# Fitting a minibinder to a Treponema flavodoxin

The target is a flavodoxin from Treponema, one of a family of small electron-transfer proteins. Its binding site combines a phenylalanine-rich helix with a neighboring pocket of loops and strands.

Target sequence: MEDTVIIYYSLDGNTDHVARCIAEKTGAKLVRLETKRAYPRKGFKKFFIGGRDALFGARPELKASFPDLAPFGNIVIGTPVWASRPSPAINTFLRRAKLDGKRIALFACSGGGQAKTCLDKMEALLTGNEILCRASFVNPAFKRGKTIDDAIDEIISALSD

The binder has 68 residues, forming four helices and a short C-terminal tail.

Starting binder sequence: MAEEAAKRWMEKVKENIGNLEKIFELLPEAMAIAKALGMTNDEFEALVYKIYGDKAEEILEKAMGFND

Backbone model:
Amino acid sequence: MEDTVIIYYSLDGNTDHVARCIAEKTGAKLVRLETKRAYPRKGFKKFFIGGRDALFGARPELKASFPDLAPFGNIVIGTPVWASRPSPAINTFLRRAKLDGKRIALFACSGGGQAKTCLDKMEALLTGNEILCRASFVNPAFKRGKTIDDAIDEIISALSD
Amino acid sequence: MAEEAAKRWMEKVKENIGNLEKIFELLPEAMAIAKALGMTNDEFEALVYKIYGDKAEEILEKAMGFND
Repeated sequence: MEDTVIIYYSLDGNTDHVARCIAEKTGAKLVRLETKRAYPRKGFKKFFIGGRDALFGARPELKASFPDLAPFGNIVIGTPVWASRPSPAINTFLRRAKLDGKRIALFACSGGGQAKTCLDKMEALLTGNEILCRASFVNPAFKRGKTIDDAIDEIISALSD
Repeated sequence: MAEEAAKRWMEKVKENIGNLEKIFELLPEAMAIAKALGMTNDEFEALVYKIYGDKAEEILEKAMGFND
């Protein structure tokens, strides 16, 4: 799928795992977003700074610009769930990329909480695009198995239609 | 006294998993508890992680809806 790009952010590796599985099965281009100032990975600061930024809709600067998206008809967007929101890096991407007329698959990774609000908020920033599917994963890097593989295969199937 | 305060704070976190409004009230409360104990925020955090080990991160992640 040379016309497919996977845009994602990952702090602890769960979102990276799903993104890499999709890329391995499809040959899609991987674009991992990084913020110029890294979010804390542990301790109270992780939750206070990361959670606050996600809840208030922060748009941190990205470490590198994302590529020109005009060649890609299919875009997979993956995020961890932070305070029931997409991660701030993904918020920056969604607001800067101004996607229109694309076929979009969304996925969100959580530690056991609800992903619905996160996915709803991402979709609200994507009017003018076709949302092919929405998927949520609970600790996919640590709970590998048939259920995770089936959800990944559903994403891939949606991209093929 | 410090250990008991840390345990009570973490019990409040556990009791409010899934209630983000309440959880964001509890984060500043940890700072107030640390101040009342004559501790830095980092010292109080270290105490919580000392008491709970690896479970401290797991509990906080569940409470904040925070993953990856």

The binder's helices gather around target Phe44, Phe47 and Phe48, while its tail reaches toward target Asp12, Trp82 and Ser110. All structures and outcomes described here are computed predictions, not laboratory measurements. Each mutant is compared with the template, the best design so far, and its mutations carry forward only if it becomes the new template.

## Helix 2 and the tail

Problem: Binder Leu20, in helix 2, rests against target Ala83. What does histidine in place of Leu20 do?

Solution: Predicted binding is about the same. Histidine still meets target Ala83, suggesting that this contact does not require leucine.

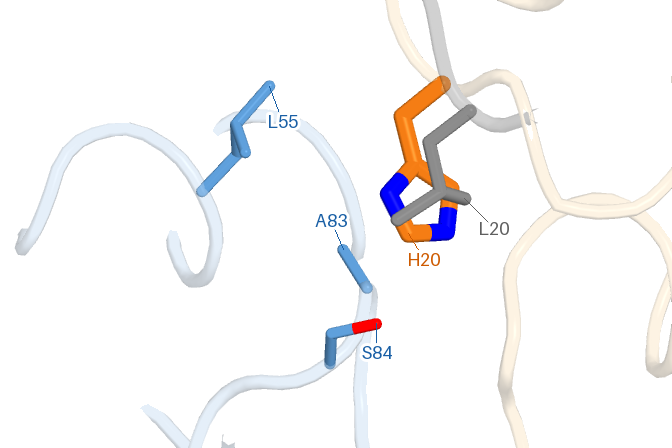
Histidine (orange) in place of binder Leu20 (gray), with target Leu55, Ala83 and Ser84 in blue. In every panel, a dashed line is a polar contact in that particular model; a bond that most other predictions lack is treated as absent in the text.

Problem: Binder Leu20 touches target Ala83, and the binder's own Phe44, in helix 3, grazes target Phe44. What follows from glutamate in place of Leu20 and isoleucine in place of binder Phe44?

Solution: The pair is computed to be highly unfavorable. No reliable bound arrangement emerges, so contacts cannot show which mutation is responsible.

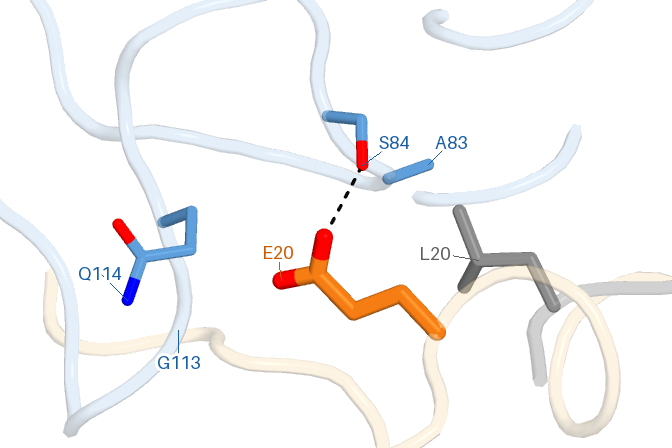
Glutamate in place of binder Leu20, with target Ala83, Ser84, Gly113 and Gln114.

Problem: Asn67 in the binder's tail hydrogen-bonds to target Asn14 and the backbone of target Ser110. How does serine in place of Asn67 fare?

Solution: Computed binding holds steady. Serine loses the bond to target Asn14, but new hydrogen bonds with target Val81, Trp82 and Cys109 may compensate.

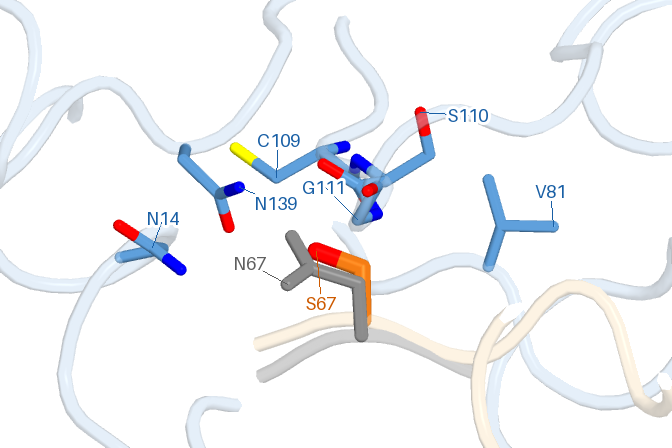
Serine in place of binder Asn67, with target Asn14, Val81, Cys109 and Ser110.

Problem: Binder Met31, in helix 2, lies against target Phe48. What happens with glutamate in place of Met31?

Solution: The mutation is computed to be roughly neutral. Glutamate makes no lasting contact with the target, so the methionine probably contributes little in this template.

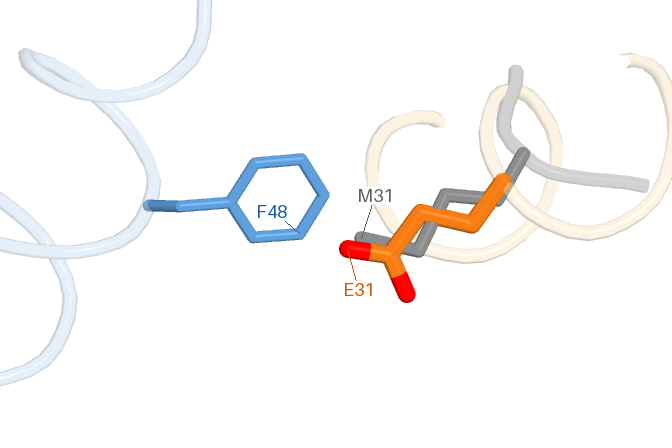
Glutamate in place of binder Met31, with target Phe48.

Problem: What about proline in place of binder Leu20, which leans on target Ala83?

Solution: Predicted binding is much stronger, and this mutant becomes the template. Proline keeps the same partner while contacts shift along helix 2: binder Glu21 reaches target Leu55, binder Phe24 trades target Gly51 for Phe56, and binder Leu27 gains target Phe44. Proline restricts the backbone, which may seat the helix better against this hydrophobic surface.

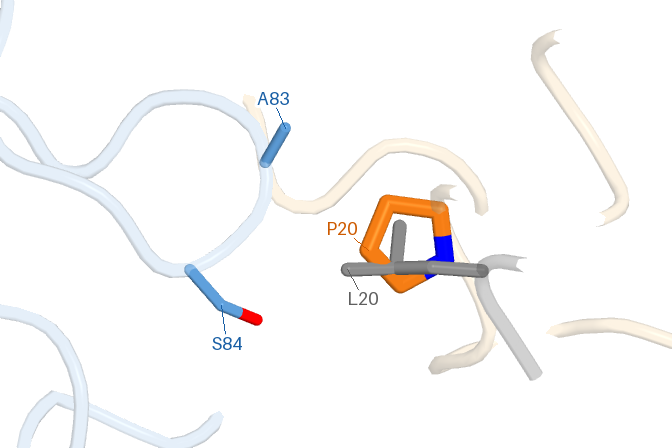
Proline in place of binder Leu20, with target Ala83 and Ser84.

## Helices 3 and 4 and the tail pocket

Problem: Binder Glu61, in helix 4, forms a salt bridge with target Lys46 and touches target Phe47, but sits near the like charge of target Asp12. What does aspartate in place of Glu61 do?

Solution: Computed binding hardly moves. The shorter acid keeps both contacts and no longer approaches target Asp12, suggesting that this repulsion costs little.

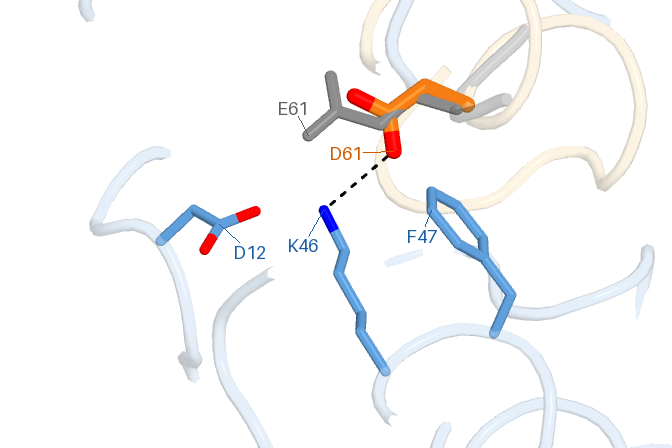
Aspartate in place of binder Glu61, with target Asp12, Lys46 and Phe47.

Problem: In the binder's tail, Gly65 only brushes target Val81 through Ser84, while Asp68 hydrogen-bonds along target Ser10 through Thr15. What comes of asparagine in place of Gly65 and glycine in place of Asp68?

Solution: Together they are predicted to stabilize the complex greatly, and both enter the template. Asparagine hydrogen-bonds with target Ala83, Ser84 and Gln114, and glycine makes backbone hydrogen bonds with target Leu11 and Asp12. The new bonds may help, as may removing an acid beside target Asp12, but the two effects cannot be separated.

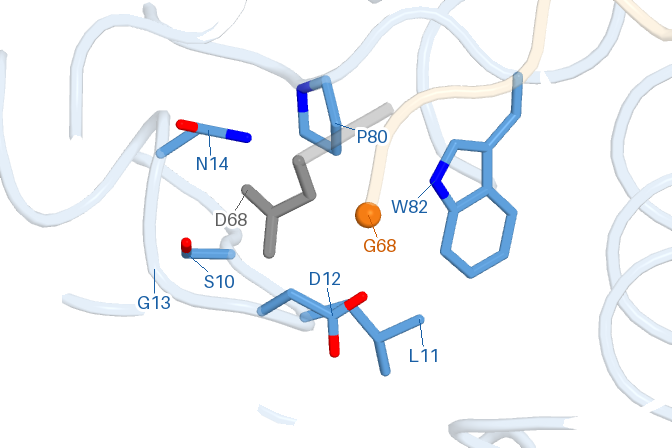
Glycine in place of binder Asp68, with target Ser10, Leu11, Asp12, Gly13 and Asn14.

Problem: Binder Asn65 hydrogen-bonds with target Ala83, Ser84 and Gln114, and the partners of binder Asn67 include target Asn14 and Asn139. How does phenylalanine in place of Asn65 fare alongside serine in place of Asn67?

Solution: Computed binding goes down. Phenylalanine lies against target Gly113 and Gln114 without hydrogen bonds, and serine lacks the bonds to target Asn14 and Asn139. The ring may disturb the tail's backbone pairing, although serine's earlier neutral result comes from a different template and does not settle the cause.

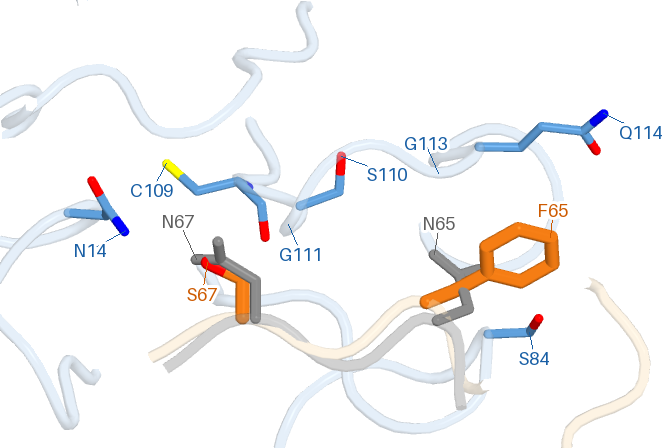
Serine in place of binder Asn67 and phenylalanine in place of binder Asn65, with target Asn14, Ser84, Ser110 and Gln114.

Problem: Binder Phe44 makes only glancing contact with target Phe44. What does methionine in place of binder Phe44 do?

Solution: Predicted binding is essentially unchanged. Methionine finds no consistent partner on the target, as might be expected at the interface's edge.

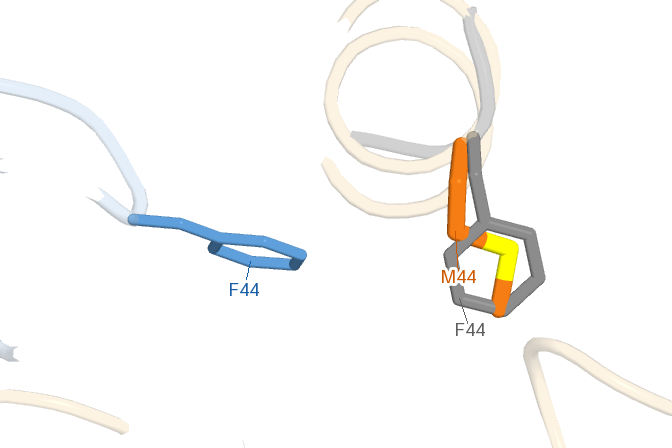
Methionine in place of binder Phe44, with target Phe44.

Problem: Binder Glu45, in helix 3, touches target Gly43 and hydrogen-bonds to the backbone of target Phe44, while binder Glu61 pairs with target Lys46. What follows from arginine in place of Glu45 and valine in place of Glu61?

Solution: These mutations are predicted to destabilize the complex severely, and the binder cannot be placed with confidence. Losing two acids and adding a positive charge near the target's lysine-rich stretch is a plausible cause, though neither mutation is tested alone.

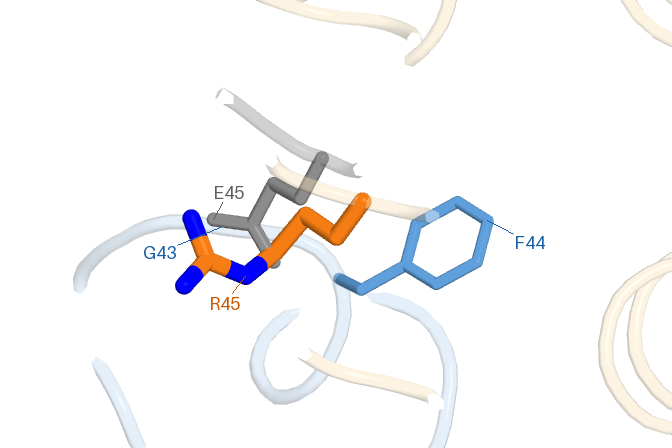
Arginine in place of binder Glu45, with target Gly43 and Phe44.

Problem: The side chain of binder Asn65 bonds to target Ser84 and Gln114, and that of binder Asn67 to target Asn14, Ser110 and Asn139. What happens with arginine in place of Asn65 and leucine in place of Asn67?

Solution: Predicted binding is far weaker. Backbone bonds to target Val81, Trp82 and Ala83 survive, but the side-chain bonds vanish and binder Leu27 loses target Phe44. Arginine's size and charge, leucine's branching, or the loss of both amides at once could be responsible.

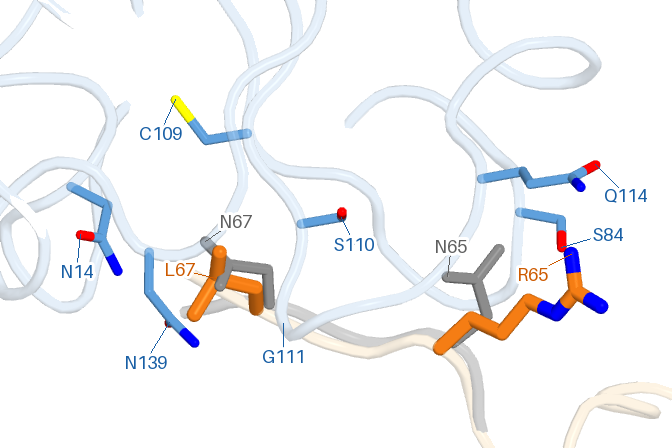
Leucine in place of binder Asn67 and arginine in place of binder Asn65, with target Asn14, Ser84, Gln114 and Asn139.

## Along the target's aromatic helix

Problem: Binder Pro28, within helix 2, touches target Phe48. What does glutamine in place of Pro28 do?

Solution: Computed binding goes up, and the mutation joins the template. Glutamine keeps the contact, binder Met31 now meets target Phe48, binder Phe66 meets target Gly51, and binder Glu57 bonds to the backbone of target Gly43. Removing a mid-helix proline probably allows a more regular helix and a closer fit.

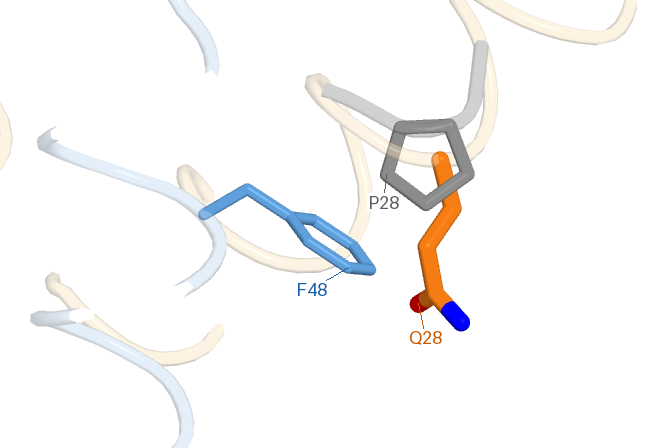
Glutamine in place of binder Pro28, with target Phe48.

Problem: Binder Leu60, in helix 4, contacts target Phe44 and Phe47. How does methionine in place of Leu60 fare?

Solution: The mutation is predicted to leave the complex about as stable as before. Methionine retains only target Phe47, but a flexible hydrophobic side chain appears sufficient here.

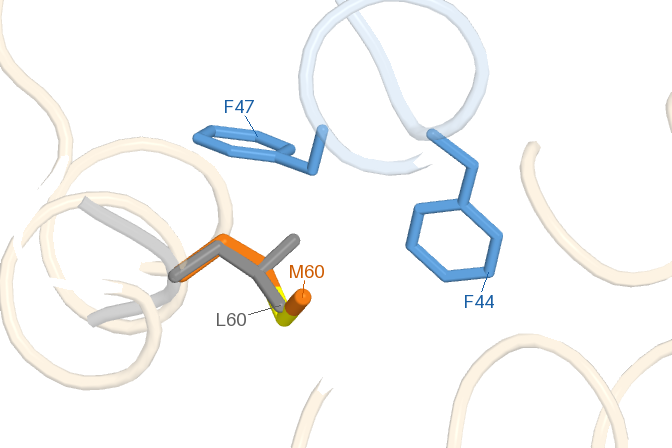
Methionine in place of binder Leu60, with target Phe44 and Phe47.

Problem: Binder Leu27, in helix 2, sits among target Phe44, Phe47 and Phe48. What comes of asparagine in place of Leu27?

Solution: Computed binding goes down sharply. Asparagine touches only target Phe48, binder Phe24 loses target Phe48 and Leu55, and binder Glu21 loses its salt bridge with target Arg85. A polar amide likely suits this aromatic cluster poorly, loosening the rest of the helix's grip.

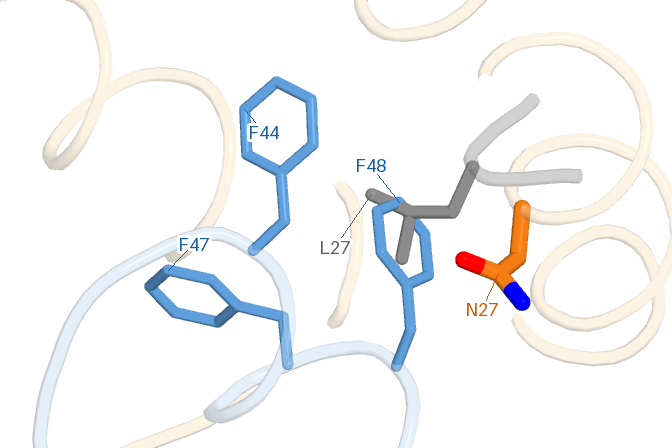
Asparagine in place of binder Leu27, with target Phe44, Phe47 and Phe48.

Problem: Binder Glu21, in helix 2, touches target Leu55 and pairs with target Arg85. What about glutamine in place of Glu21?

Solution: Predicted binding stays level. Glutamine forms no salt bridge and merely skims target Leu55 and Phe56, so the charge pair seems dispensable.

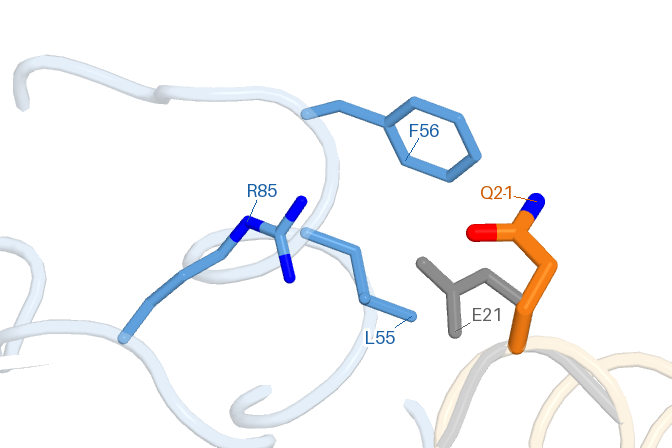
Glutamine in place of binder Glu21, with target Leu55, Phe56 and Arg85.

Problem: Binder Glu45 contacts target Gly43 and Phe44, and binder Leu60 contacts target Phe44 and Phe47. What happens with asparagine in place of Glu45 and tyrosine in place of Leu60?

Solution: The combination is computed to be unfavorable. Asparagine keeps the hydrogen bond to the backbone of target Phe44, and tyrosine touches only target Phe47. Binder Trp9, Val48 and Tyr49 all lose target Phe44, although binder Met31 gains it. The larger ring, the missing charge or both may disturb the packing there.

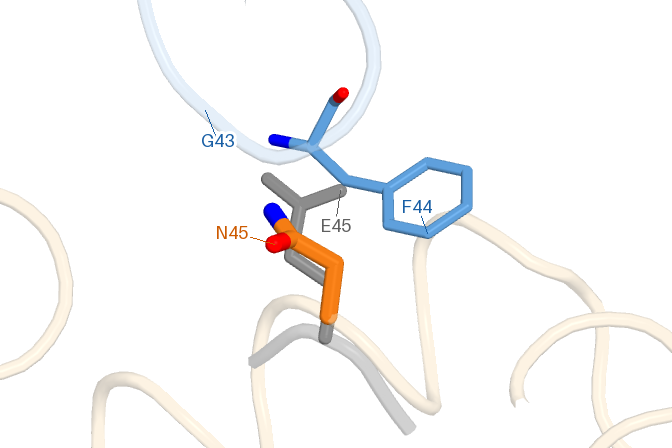
Asparagine in place of binder Glu45, with target Gly43 and Phe44.

## Polar contacts of the tail and helix 3

Problem: Binder Asn65 hydrogen-bonds with target Ala83, Ser84 and Gln114. What does leucine in place of Asn65 do?

Solution: There is little change in computed binding. Leucine preserves the backbone bond with target Ala83 and rests on target Gln114, which may offset the lost polar contacts.

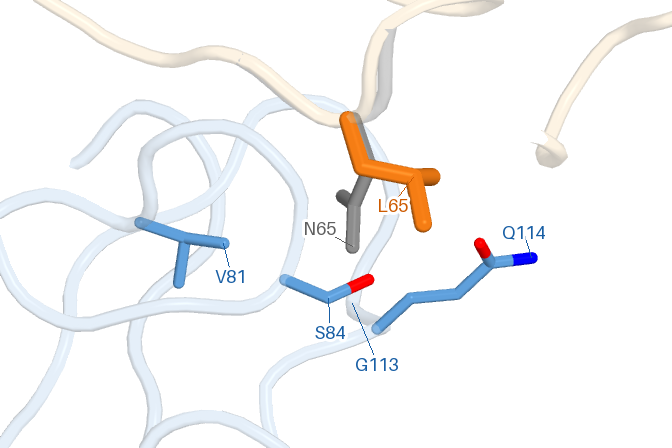
Leucine in place of binder Asn65, with target Val81, Ser84, Gly113 and Gln114.

Problem: Binder Glu45 lies against target Gly43 and Phe44, bonding to the latter's backbone. How does aspartate in place of Glu45 fare?

Solution: This mutation is computed to be about neutral. Aspartate keeps those contacts, and binder Asp42 gains a salt bridge with target Lys45 while binder Glu57 loses its bond to target Gly43. Either acid appears to serve.

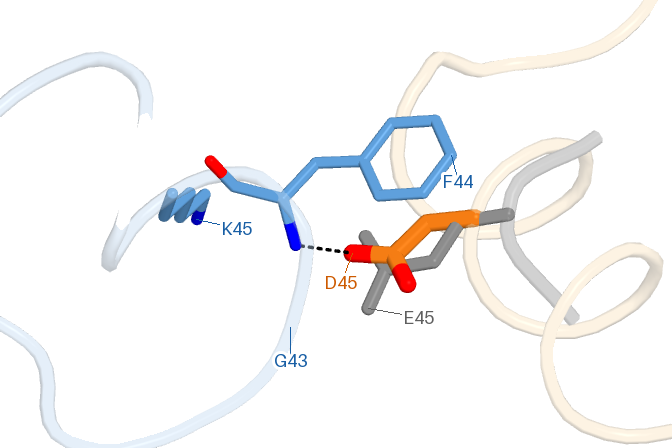
Aspartate in place of binder Glu45, with target Gly43, Phe44 and Lys45.

Problem: The side chain of binder Asn67 hydrogen-bonds with target Asn14, Ser110 and Asn139. What follows from methionine in place of Asn67?

Solution: Predicted binding is much the same. Methionine keeps the backbone bonds to target Val81 and Trp82 and nestles against target Asn14, Cys109, Ser110 and Asn139. Packing may stand in for the side-chain hydrogen bonds.

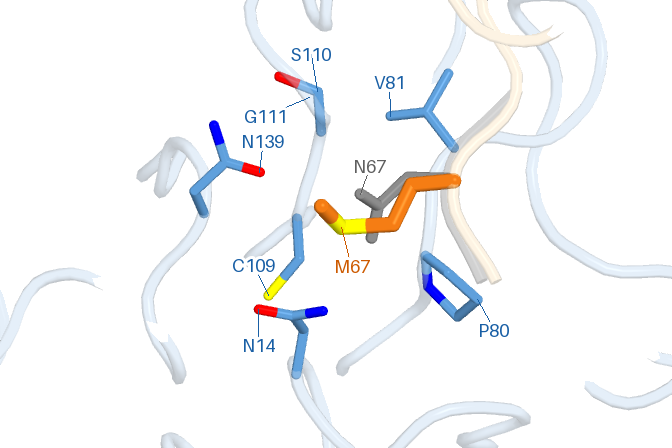
Methionine in place of binder Asn67, with target Asn14, Val81, Cys109, Ser110 and Asn139.

## The whole interface

The best design carries proline in place of Leu20, glutamine in place of Pro28, asparagine in place of Gly65 and glycine in place of Asp68. Its predicted binding is far stronger than the starting binder's, and its interface is modelled with confidence.

Final binder sequence: MAEEAAKRWMEKVKENIGNPEKIFELLQEAMAIAKALGMTNDEFEALVYKIYGDKAEEILEKAMNFNG

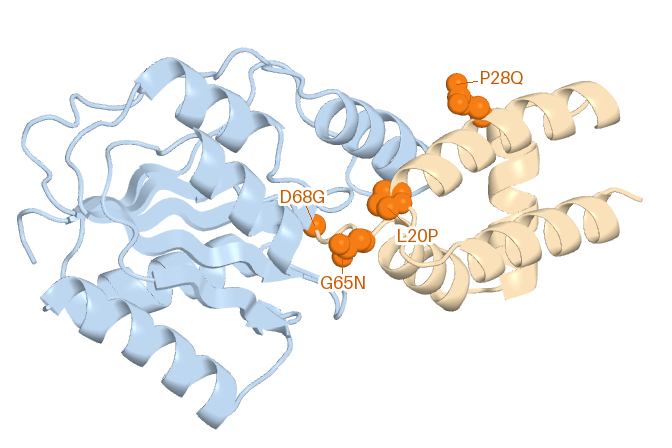
The final complex, with the target in pale blue, the binder in pale orange and the side chains that differ from the start as orange spheres.

The predictions favor a hydrophobic cradle for target Phe44, Phe47 and Phe48, built from binder Leu27 with Trp9, Phe24, Val48, Tyr49, Met64, Phe66 and leucine or methionine at 60. In helix 2, they favor proline at 20 but glutamine over proline at 28. Either acid serves at binder positions 45 and 61, while the charge at 21 appears optional.

The favored tail hydrogen-bonds through its backbone to target Leu11, Asp12 and Val81 through Ala83, and combines Asn65 with Gly68. Its side chains have some freedom, since leucine at 65 and methionine at 67 are each tolerated alone.

The clearest single mutation to avoid is polar asparagine at binder position 27. The predictions also disfavor several binder pairs whose members cannot be blamed individually: Glu20 with Ile44, Arg45 with Val61, Asn45 with Tyr60, Phe65 with Ser67, and Arg65 with Leu67.